# Fitting a helical minibinder to EspC

The target, the excreted virulence factor EspC (type VII ESX, diderm) from Actinospica, offers a long helical surface on which leucines and aromatic rings lie among polar and charged groups. The chemical problem is to cover the oily patches with side chains of suitable shape without stranding a charge or a hydrogen-bonding group away from water.

Target sequence: MGDSFTADPSAIFQLGSEFEDQARALASSVPGFSGSAFSIGEAFGLLGACDGALSKYMAMLKNTVNGLEQLAEVWDRTGQQLQLTARAYLDVDTECAQSFAEIGGGAQ

Starting binder: MKEEEAERFFKKFMKDQIQKQIDMIEKLIDFLDNPELRKFYKKILKQMRKMLEAFEKSVGKNSKDSKEFKKFVKFLEKQVKDFRKFLKKYS

The two are predicted to dock like this:
Amino acid sequence: MGDSFTADPSAIFQLGSEFEDQARALASSVPGFSGSAFSIGEAFGLLGACDGALSKYMAMLKNTVNGLEQLAEVWDRTGQQLQLTARAYLDVDTECAQSFAEIGGGAQ
Amino acid sequence: MKEEEAERFFKKFMKDQIQKQIDMIEKLIDFLDNPELRKFYKKILKQMRKMLEAFEKSVGKNSKDSKEFKKFVKFLEKQVKDFRKFLKKYS
Repeated sequence: MGDSFTADPSAIFQLGSEFEDQARALASSVPGFSGSAFSIGEAFGLLGACDGALSKYMAMLKNTVNGLEQLAEVWDRTGQQLQLTARAYLDVDTECAQSFAEIGGGAQ
Repeated sequence: MKEEEAERFFKKFMKDQIQKQIDMIEKLIDFLDNPELRKFYKKILKQMRKMLEAFEKSVGKNSKDSKEFKKFVKFLEKQVKDFRKFLKKYS
């Protein structure tokens, strides 16, 4: 009950792999996003940036990039944790194969 | 890149990221057996779906408004915080 995951270790492991894959995809998209956003700010504001609009835009871009990078990191760690949890369930299932009646049907 | 193209790029990127987060949290919920935690993430999904709907309706309407950009930053910060909270409970 305190573990909070439904016991299907293979499915949990695959969800973990999906989190890691999506973390990698997100992280790889950040340079393209950042470069495009920087080019837009450059086109619209660099020559006339005496009112602080460029500085505000660049701060917002920096916050967005930082948020994307942090999200990729926590997704990767979530995937790793799910895979560790799945492996722990597999180890328990090997031992419980000799006592499987206690797990089936209504066990937690 | 023209201002309209840049805004369209930003809105599409933001929309796609919100949709991806919804997809991943939906999958995660299917494996949670803690009722309190399931209820918590179901509330978050409802909020995210409303935010996605609002972003879809705003495409092409507010070309000079940075409001969506600020909402997206807050969305990213909230998702990071929620996933870190999840990791603390299950590490």

The binder has 91 residues in three helices, and its first and third helices make most of the contacts. All structures and binding effects here are model predictions, and experiments might show something different. Every mutation is in the binder, and each variant is built from and compared with the baseline, the best design so far.

## The first helix and the middle of the third

Under Lys2→Ala, Phe10→Val and Ser58→Ala, predicted affinity goes down. Only Phe10 has steady contacts in the baseline, lying against the target's Phe33 and Tyr57. A short, branched valine probably cannot reach across both rings, but the variant has no reliable pose, and the alanines may also contribute.

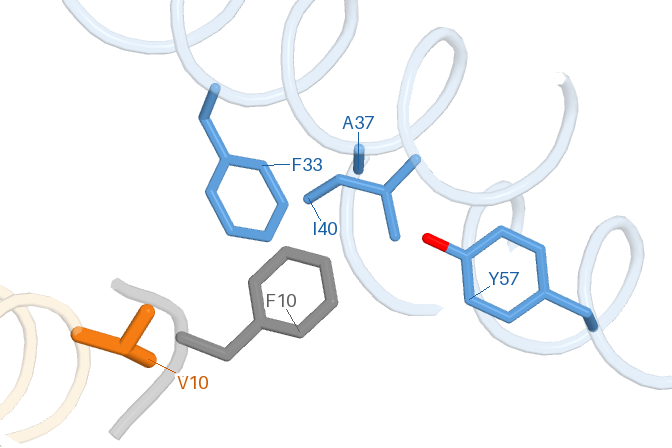
Phe10→Val laid onto the baseline pose near the target's Phe33 and Tyr57, with the old side chain gray, the new one orange and target residues blue. Each close-up shows one of several predicted models, with close polar atoms joined by dashes; some don't hold up in repeat predictions, and the text doesn't count them.

With Phe10→Lys, Leu28→Ile and Asn34→Thr, modelled binding falls far short of the baseline. Leu28 only grazes the target's Leu15, and Asn34 has no lasting partner. No dependable complex emerges, but replacing a ring with a charge in an aromatic patch is a plausible cause.

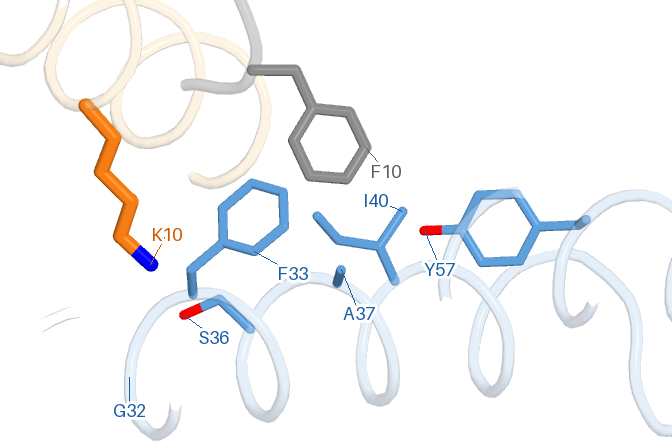
Phe10→Lys overlaid on the baseline pose beside the target's Phe33, Ala37 and Tyr57.

What Phe69→Leu, Val73→Met and Leu76→Arg do to predicted binding is weaken it greatly. All three original residues touch the target's Thr64, with Phe69 also reaching its Met60, and Leu76 its Gly67 and Leu68. The new arrangement is uncertain. Arginine is the likeliest culprit, since that patch offers nothing to balance its charge.

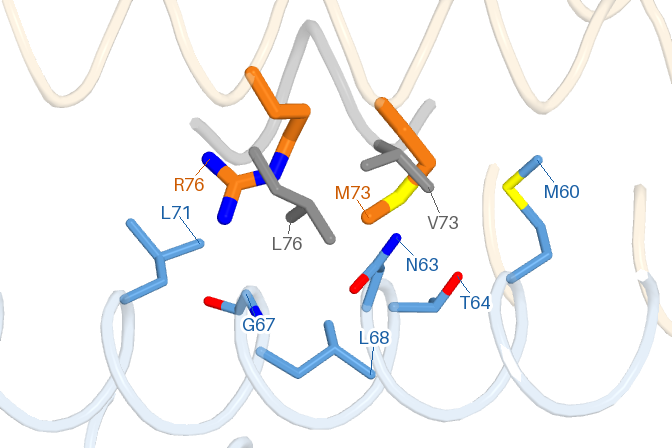
Leu76→Arg and Val73→Met placed on the baseline pose near the target's Thr64, Gly67 and Leu68.

Under Glu3→Val, Leu32→Met and Phe69→Tyr, computed affinity drops. Of these positions, only 69 steadily meets the target, at Met60 and Thr64. Tyrosine's hydroxyl may fit poorly there, although without a trustworthy pose the loss cannot be assigned to one mutation.

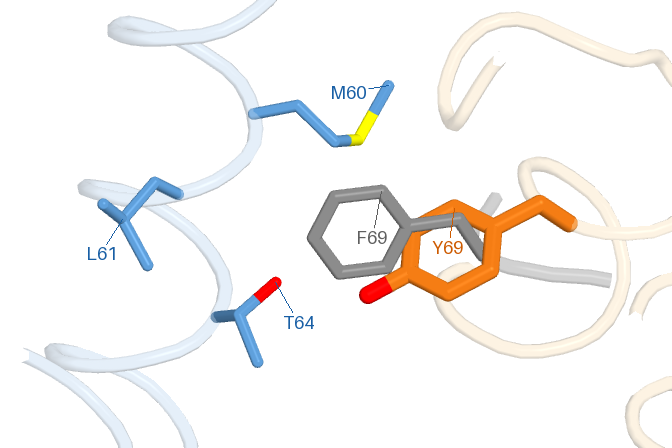
Phe69→Tyr superimposed on the baseline pose by the target's Met60, Leu61 and Thr64.

## The edge loop and the patch around the target's Trp75

The Phe31→Leu, Asp33→Ala variant's predicted binding parallels the baseline. Phe31 covers the target's Ala11, Ile12 and Leu15, while leucine keeps the first two and adds a backbone hydrogen bond to the target's Thr6. Asp33 rests against the target's Phe5 and bonds to its backbone, whereas alanine retains only a link between backbones. The binder shifts without a net benefit, so neither mutation is kept.

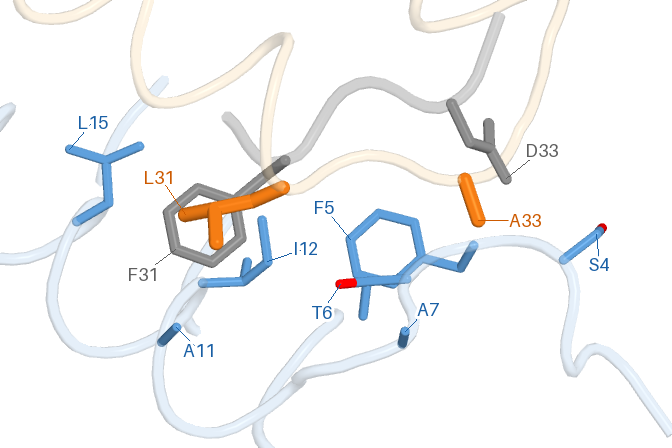
Phe31→Leu and Asp33→Ala near the target's Phe5, Thr6, Ala11, Ile12 and Leu15.

Together, Gln21→Glu and Met24→Leu weaken modelled binding. Gln21 lies against the target's Leu71 and Trp75, and Met24 reaches its Glu18, Phe19, Gln22 and Trp75. Branched leucine may be unable to follow flexible methionine among those neighbors, but the pose is unresolved and the two effects cannot be separated.

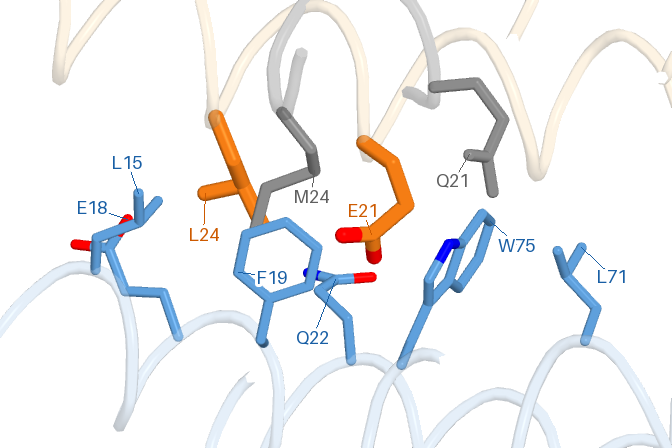
Met24→Leu and Gln21→Glu among the target's Glu18, Phe19, Gln22, Leu71 and Trp75.

Under Gln17→Val and Phe83→Ile, predicted affinity holds steady. Val17 settles against the target's Leu26, which glutamine only brushes. Ile83 keeps the ring's contacts with the target's Val74 and Trp75 but gives up Phe19 and Thr78. Elsewhere, the binder's Arg84 gains a salt bridge to the target's Glu73. Gains and losses may cancel, and the baseline stays.

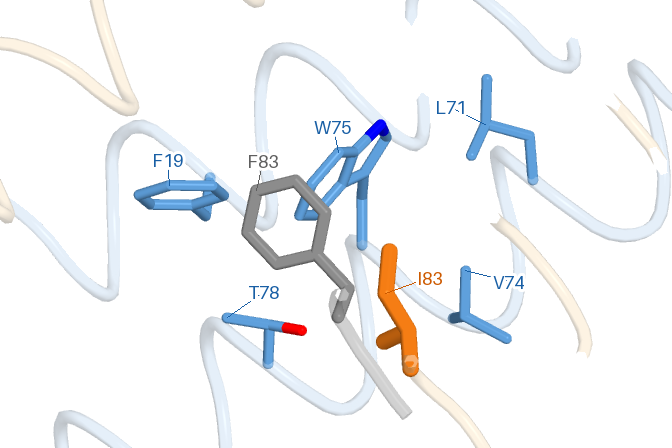
Phe83→Ile beside the target's Phe19, Val74, Trp75 and Thr78.

## The start of the first helix and the neighboring third helix

The Phe13→Leu variant is predicted to underperform the baseline by a wide margin. Phe13 spans the target's Phe33 and Leu68, and with leucine the binder has no clear placement. Because this mutation stands alone and preserves nonpolar character, it suggests that the ring's size and flat shape matter.

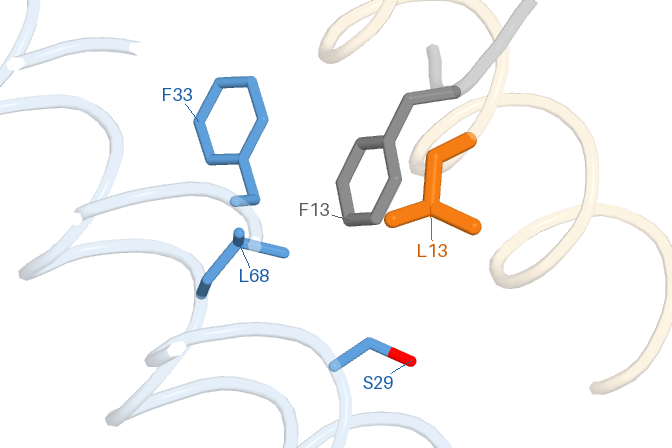
Phe13→Leu near the target's Ser29, Phe33 and Leu68.

What Phe9→Tyr and Val73→Ser do to computed binding is weaken it. Phe9 sits against the target's Phe33 and Ser36, and Val73 against its Thr64. Both mutations bring a hydroxyl into a packed contact, where shedding water may be costly, though the model is too uncertain to show this.

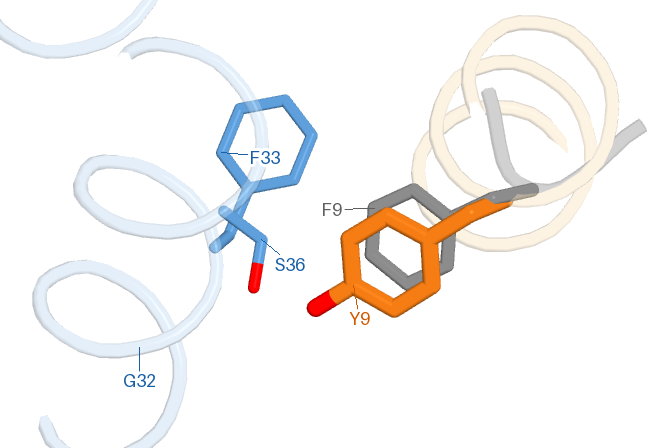
Phe9→Tyr next to the target's Gly32, Phe33 and Ser36.

Under Lys2→Pro, predicted affinity falls sharply, and the pose becomes unreliable. Lys2 has no steady target contact, so contacts do not explain the result. Proline's rigid backbone might alter how the first helix begins.

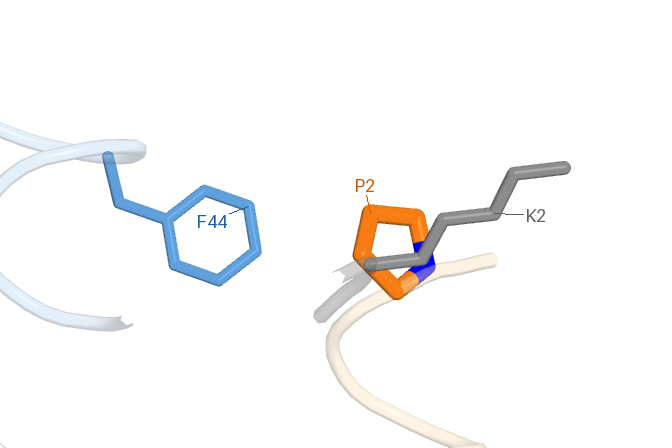
Lys2→Pro laid onto the baseline pose near the target's Phe44.

The variant combining Glu3→Trp, Phe13→Tyr and Val80→Phe underperforms the baseline in modelled binding. Glu3 has no regular partner, but Phe13 meets the target's Phe33 and Leu68, and Val80 nestles among its Gln70, Leu71 and Val74. With no settled pose, an unsatisfied hydroxyl at 13 and crowding at 80 are both possible explanations.

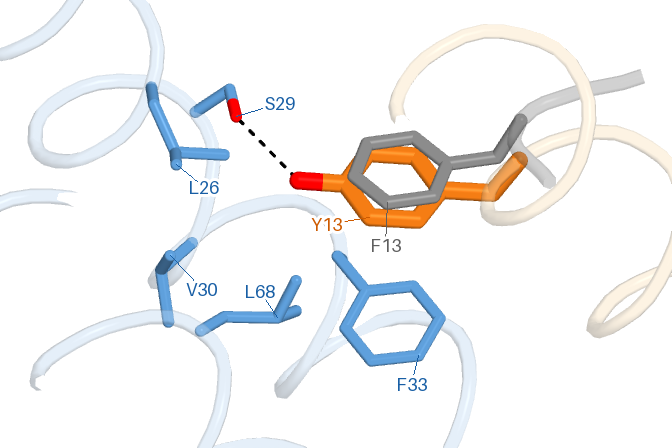
Phe13→Tyr among the target's Leu26, Ser29, Phe33 and Leu68.

Leu28→Met, Phe69→Glu and Val80→Trp together weaken predicted binding severely. Leu28 has little contact to lose, but glutamate would put a charge beside the target's Met60, and tryptophan needs far more room than valine near its Leu71 and Val74. Either could explain why no convincing complex forms.

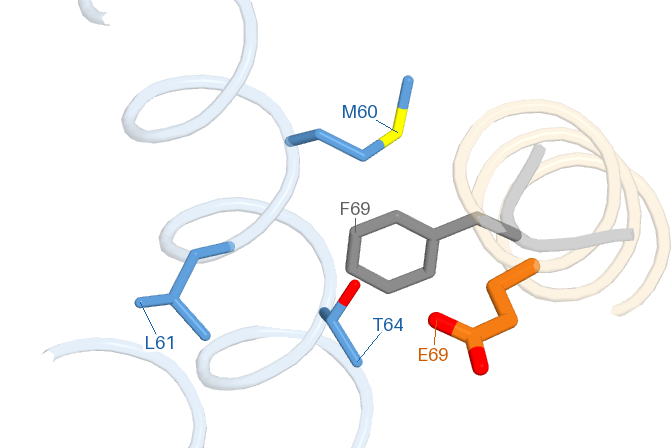
Phe69→Glu overlaid on the baseline pose by the target's Met60, Leu61 and Thr64.

## The turn beside the target's N-terminal loop

Under Asp33→Met, computed affinity plunges. Aspartate hydrogen-bonds to the backbone of the target's Phe5, and its short, polar side chain is well suited to an exposed loop. Methionine cannot match that chemistry, which may be why the binder's position becomes uncertain.

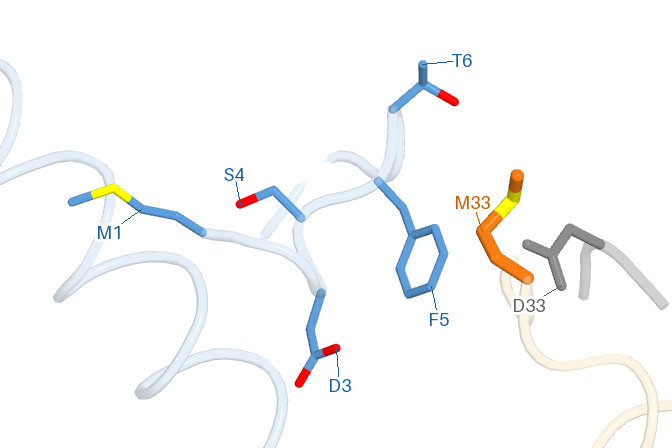
Asp33→Met alongside the target's Ser4, Phe5 and Thr6.

With Phe31→Leu alone, predicted binding far outperforms the baseline, and this variant takes its place. Leucine again keeps the target's Ala11 and Ile12, loses its Leu15 and forms a backbone hydrogen bond to its Thr6. The smaller side chain seems to let the whole binder reseat. The binder's Gln17 now bonds to the target's Gln22 and its Ile25 reaches the target's Trp75, while its Phe13 trades the target's Phe33 and Leu68 for Ser29.

The earlier variant pairing Phe31→Leu with Asp33→Ala merely matches the starting design in the predictions. Removing the aspartate therefore appears to cancel the benefit, which shows how a neutral pair can conceal opposing effects.

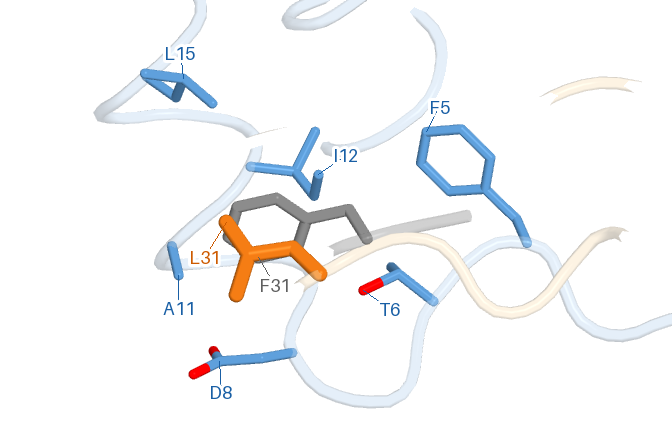
Phe31→Leu near the target's Thr6, Ala11, Ile12 and Leu15.

## Along the target's long helix

What Asp23→Lys, Leu37→Met and Phe83→Ile do to modelled binding is strengthen it, and all three join the baseline. Position 23 has no steady contact before or after, and Met37 touches the target's Phe5 as leucine does. In the reseated binder, Phe83 meets the target's Val74 and Thr78, whereas isoleucine meets Val74 and Trp75. The binder's Phe13 also regains the target's Phe33. Ile83 occurs in an earlier neutral variant too, so the gain may depend on its companions or on the new pose.

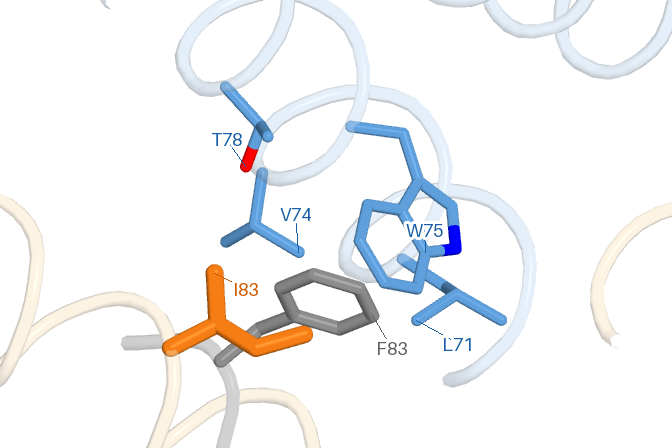
Phe83→Ile beside the target's Leu71, Val74, Trp75 and Thr78.

Under Leu87→Phe, predicted affinity declines, so leucine stays. The ring extends contact from the target's Arg77 to its Thr78 and Gln81. However, the binder's Phe72 leaves the target's Thr64, and its Tyr90 loses a backbone hydrogen bond to the target's Gln81. Extra bulk may disturb the seating of the third helix, so more local contact need not mean a better fit.

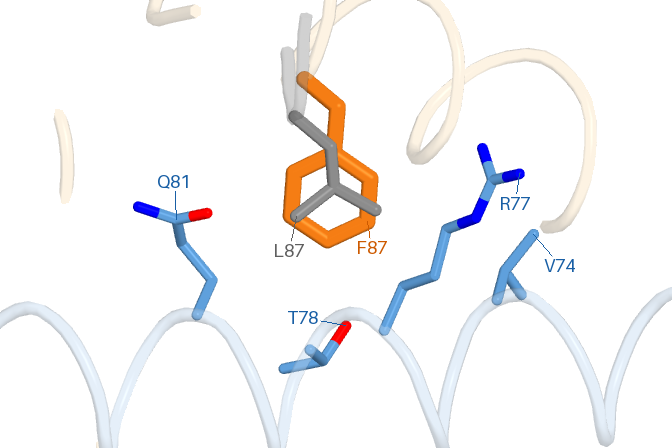
Leu87→Phe near the target's Val74, Arg77, Thr78 and Gln81.

The Lys61→Asn, Phe69→Val, Phe72→Tyr variant outperforms the baseline in computed binding and replaces it. Position 61 remains without a steady partner, Val69 preserves the contact with the target's Met60, and position 72 moves from the target's Thr64 to Leu68. The first helix gains too, with the binder's Ala6, Phe9 and Phe13 reaching the target's Tyr57, Ala37 and Leu68, respectively. A compact residue at 69 may allow closer seating, but no variant isolates it, and its earlier replacements also come with other mutations.

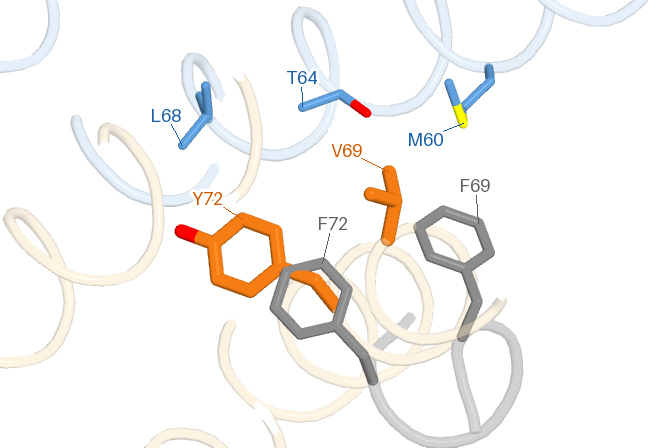
Phe69→Val and Phe72→Tyr near the target's Met60, Thr64 and Leu68, with the old binder laid onto the new pose.

Glu7→Tyr and Gln21→Glu strengthen predicted binding, and both are carried forward. Glu7 has no steady contact, while tyrosine lies against the target's Tyr57 and Met60. Gln21 only skims the target's Leu26, Leu71 and Trp75, whereas glutamate rests on Trp75 and hydrogen-bonds to it, as a carboxylate can with an indole NH. Either mutation could supply the gain. Glu21's earlier poor showing may reflect its pairing with Met24→Leu or the different pose.

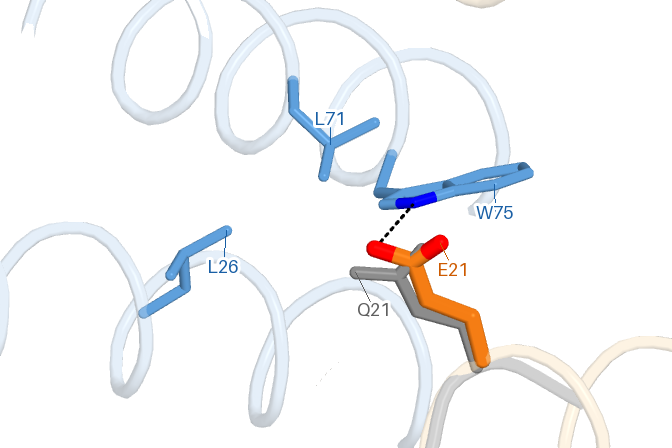
Gln21→Glu next to the target's Leu26, Leu71 and Trp75.

Under Ser66→Leu and Tyr90→Phe, modelled affinity is essentially unchanged, and neither is adopted. Leucine, like serine, only grazes the target's Met60. Tyr90 lightly touches the target's Gln81, and Phe90 makes a backbone hydrogen bond to it. These positions are probably too peripheral for added hydrophobicity to pay.

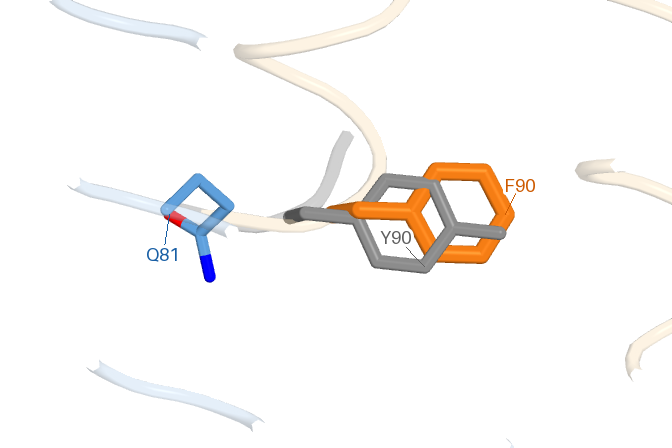
Tyr90→Phe beside the target's Gln81.

## The interface as a whole

The best design overall carries Glu7→Tyr, Gln21→Glu, Asp23→Lys, Phe31→Leu, Leu37→Met, Lys61→Asn, Phe69→Val, Phe72→Tyr and Phe83→Ile. Its interface is modelled with confidence, and its predicted binding is far stronger than the starting design's.

Final binder: MKEEEAYRFFKKFMKDQIQKEIKMIEKLIDLLDNPEMRKFYKKILKQMRKMLEAFEKSVGNNSKDSKEVKKYVKFLEKQVKDIRKFLKKYS

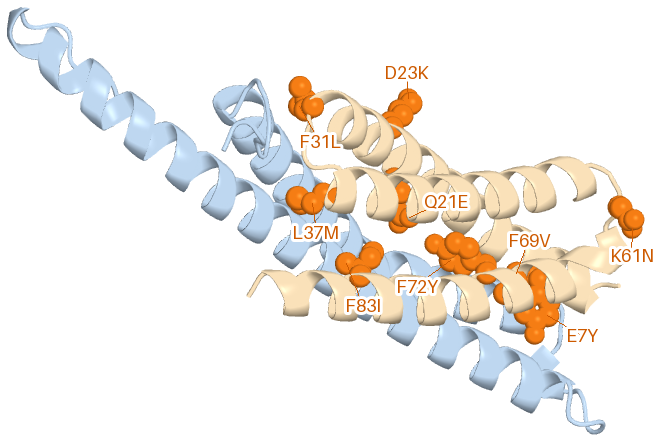
The whole final complex, with the target pale blue, the binder pale orange and side chains that differ from the start as orange spheres.

The predictions favor a row of phenylalanines at binder positions 9, 10 and 13 around the target's Phe33, with the firmest evidence at 13. At the target's N-terminal end, they favor leucine at binder position 31 and aspartate at 33, where the two backbones hydrogen-bond. Both preferences are backed by single mutations.

The remaining preferences rest largely on combined mutations and final contacts. The binder's Tyr7 covers the target's Tyr57 and Met60, its Met24 lies against Phe19, and its Glu21 bonds to Trp75. Along the third helix, the predictions favor modest aliphatic side chains: Val69, Val73, Leu76, Val80, Ile83 and Leu87. Salt bridges flank this nonpolar strip, joining the binder's Lys27 and Arg84 to the target's Glu18 and Glu73, respectively.

The clearest things to avoid in the binder are proline at 2, leucine at 13, methionine at 33 and phenylalanine at 87. More tentatively, the predictions disfavor charges at 10, 69 and 76, added hydroxyls at 9, 13, 69 and 73, and large rings at 80.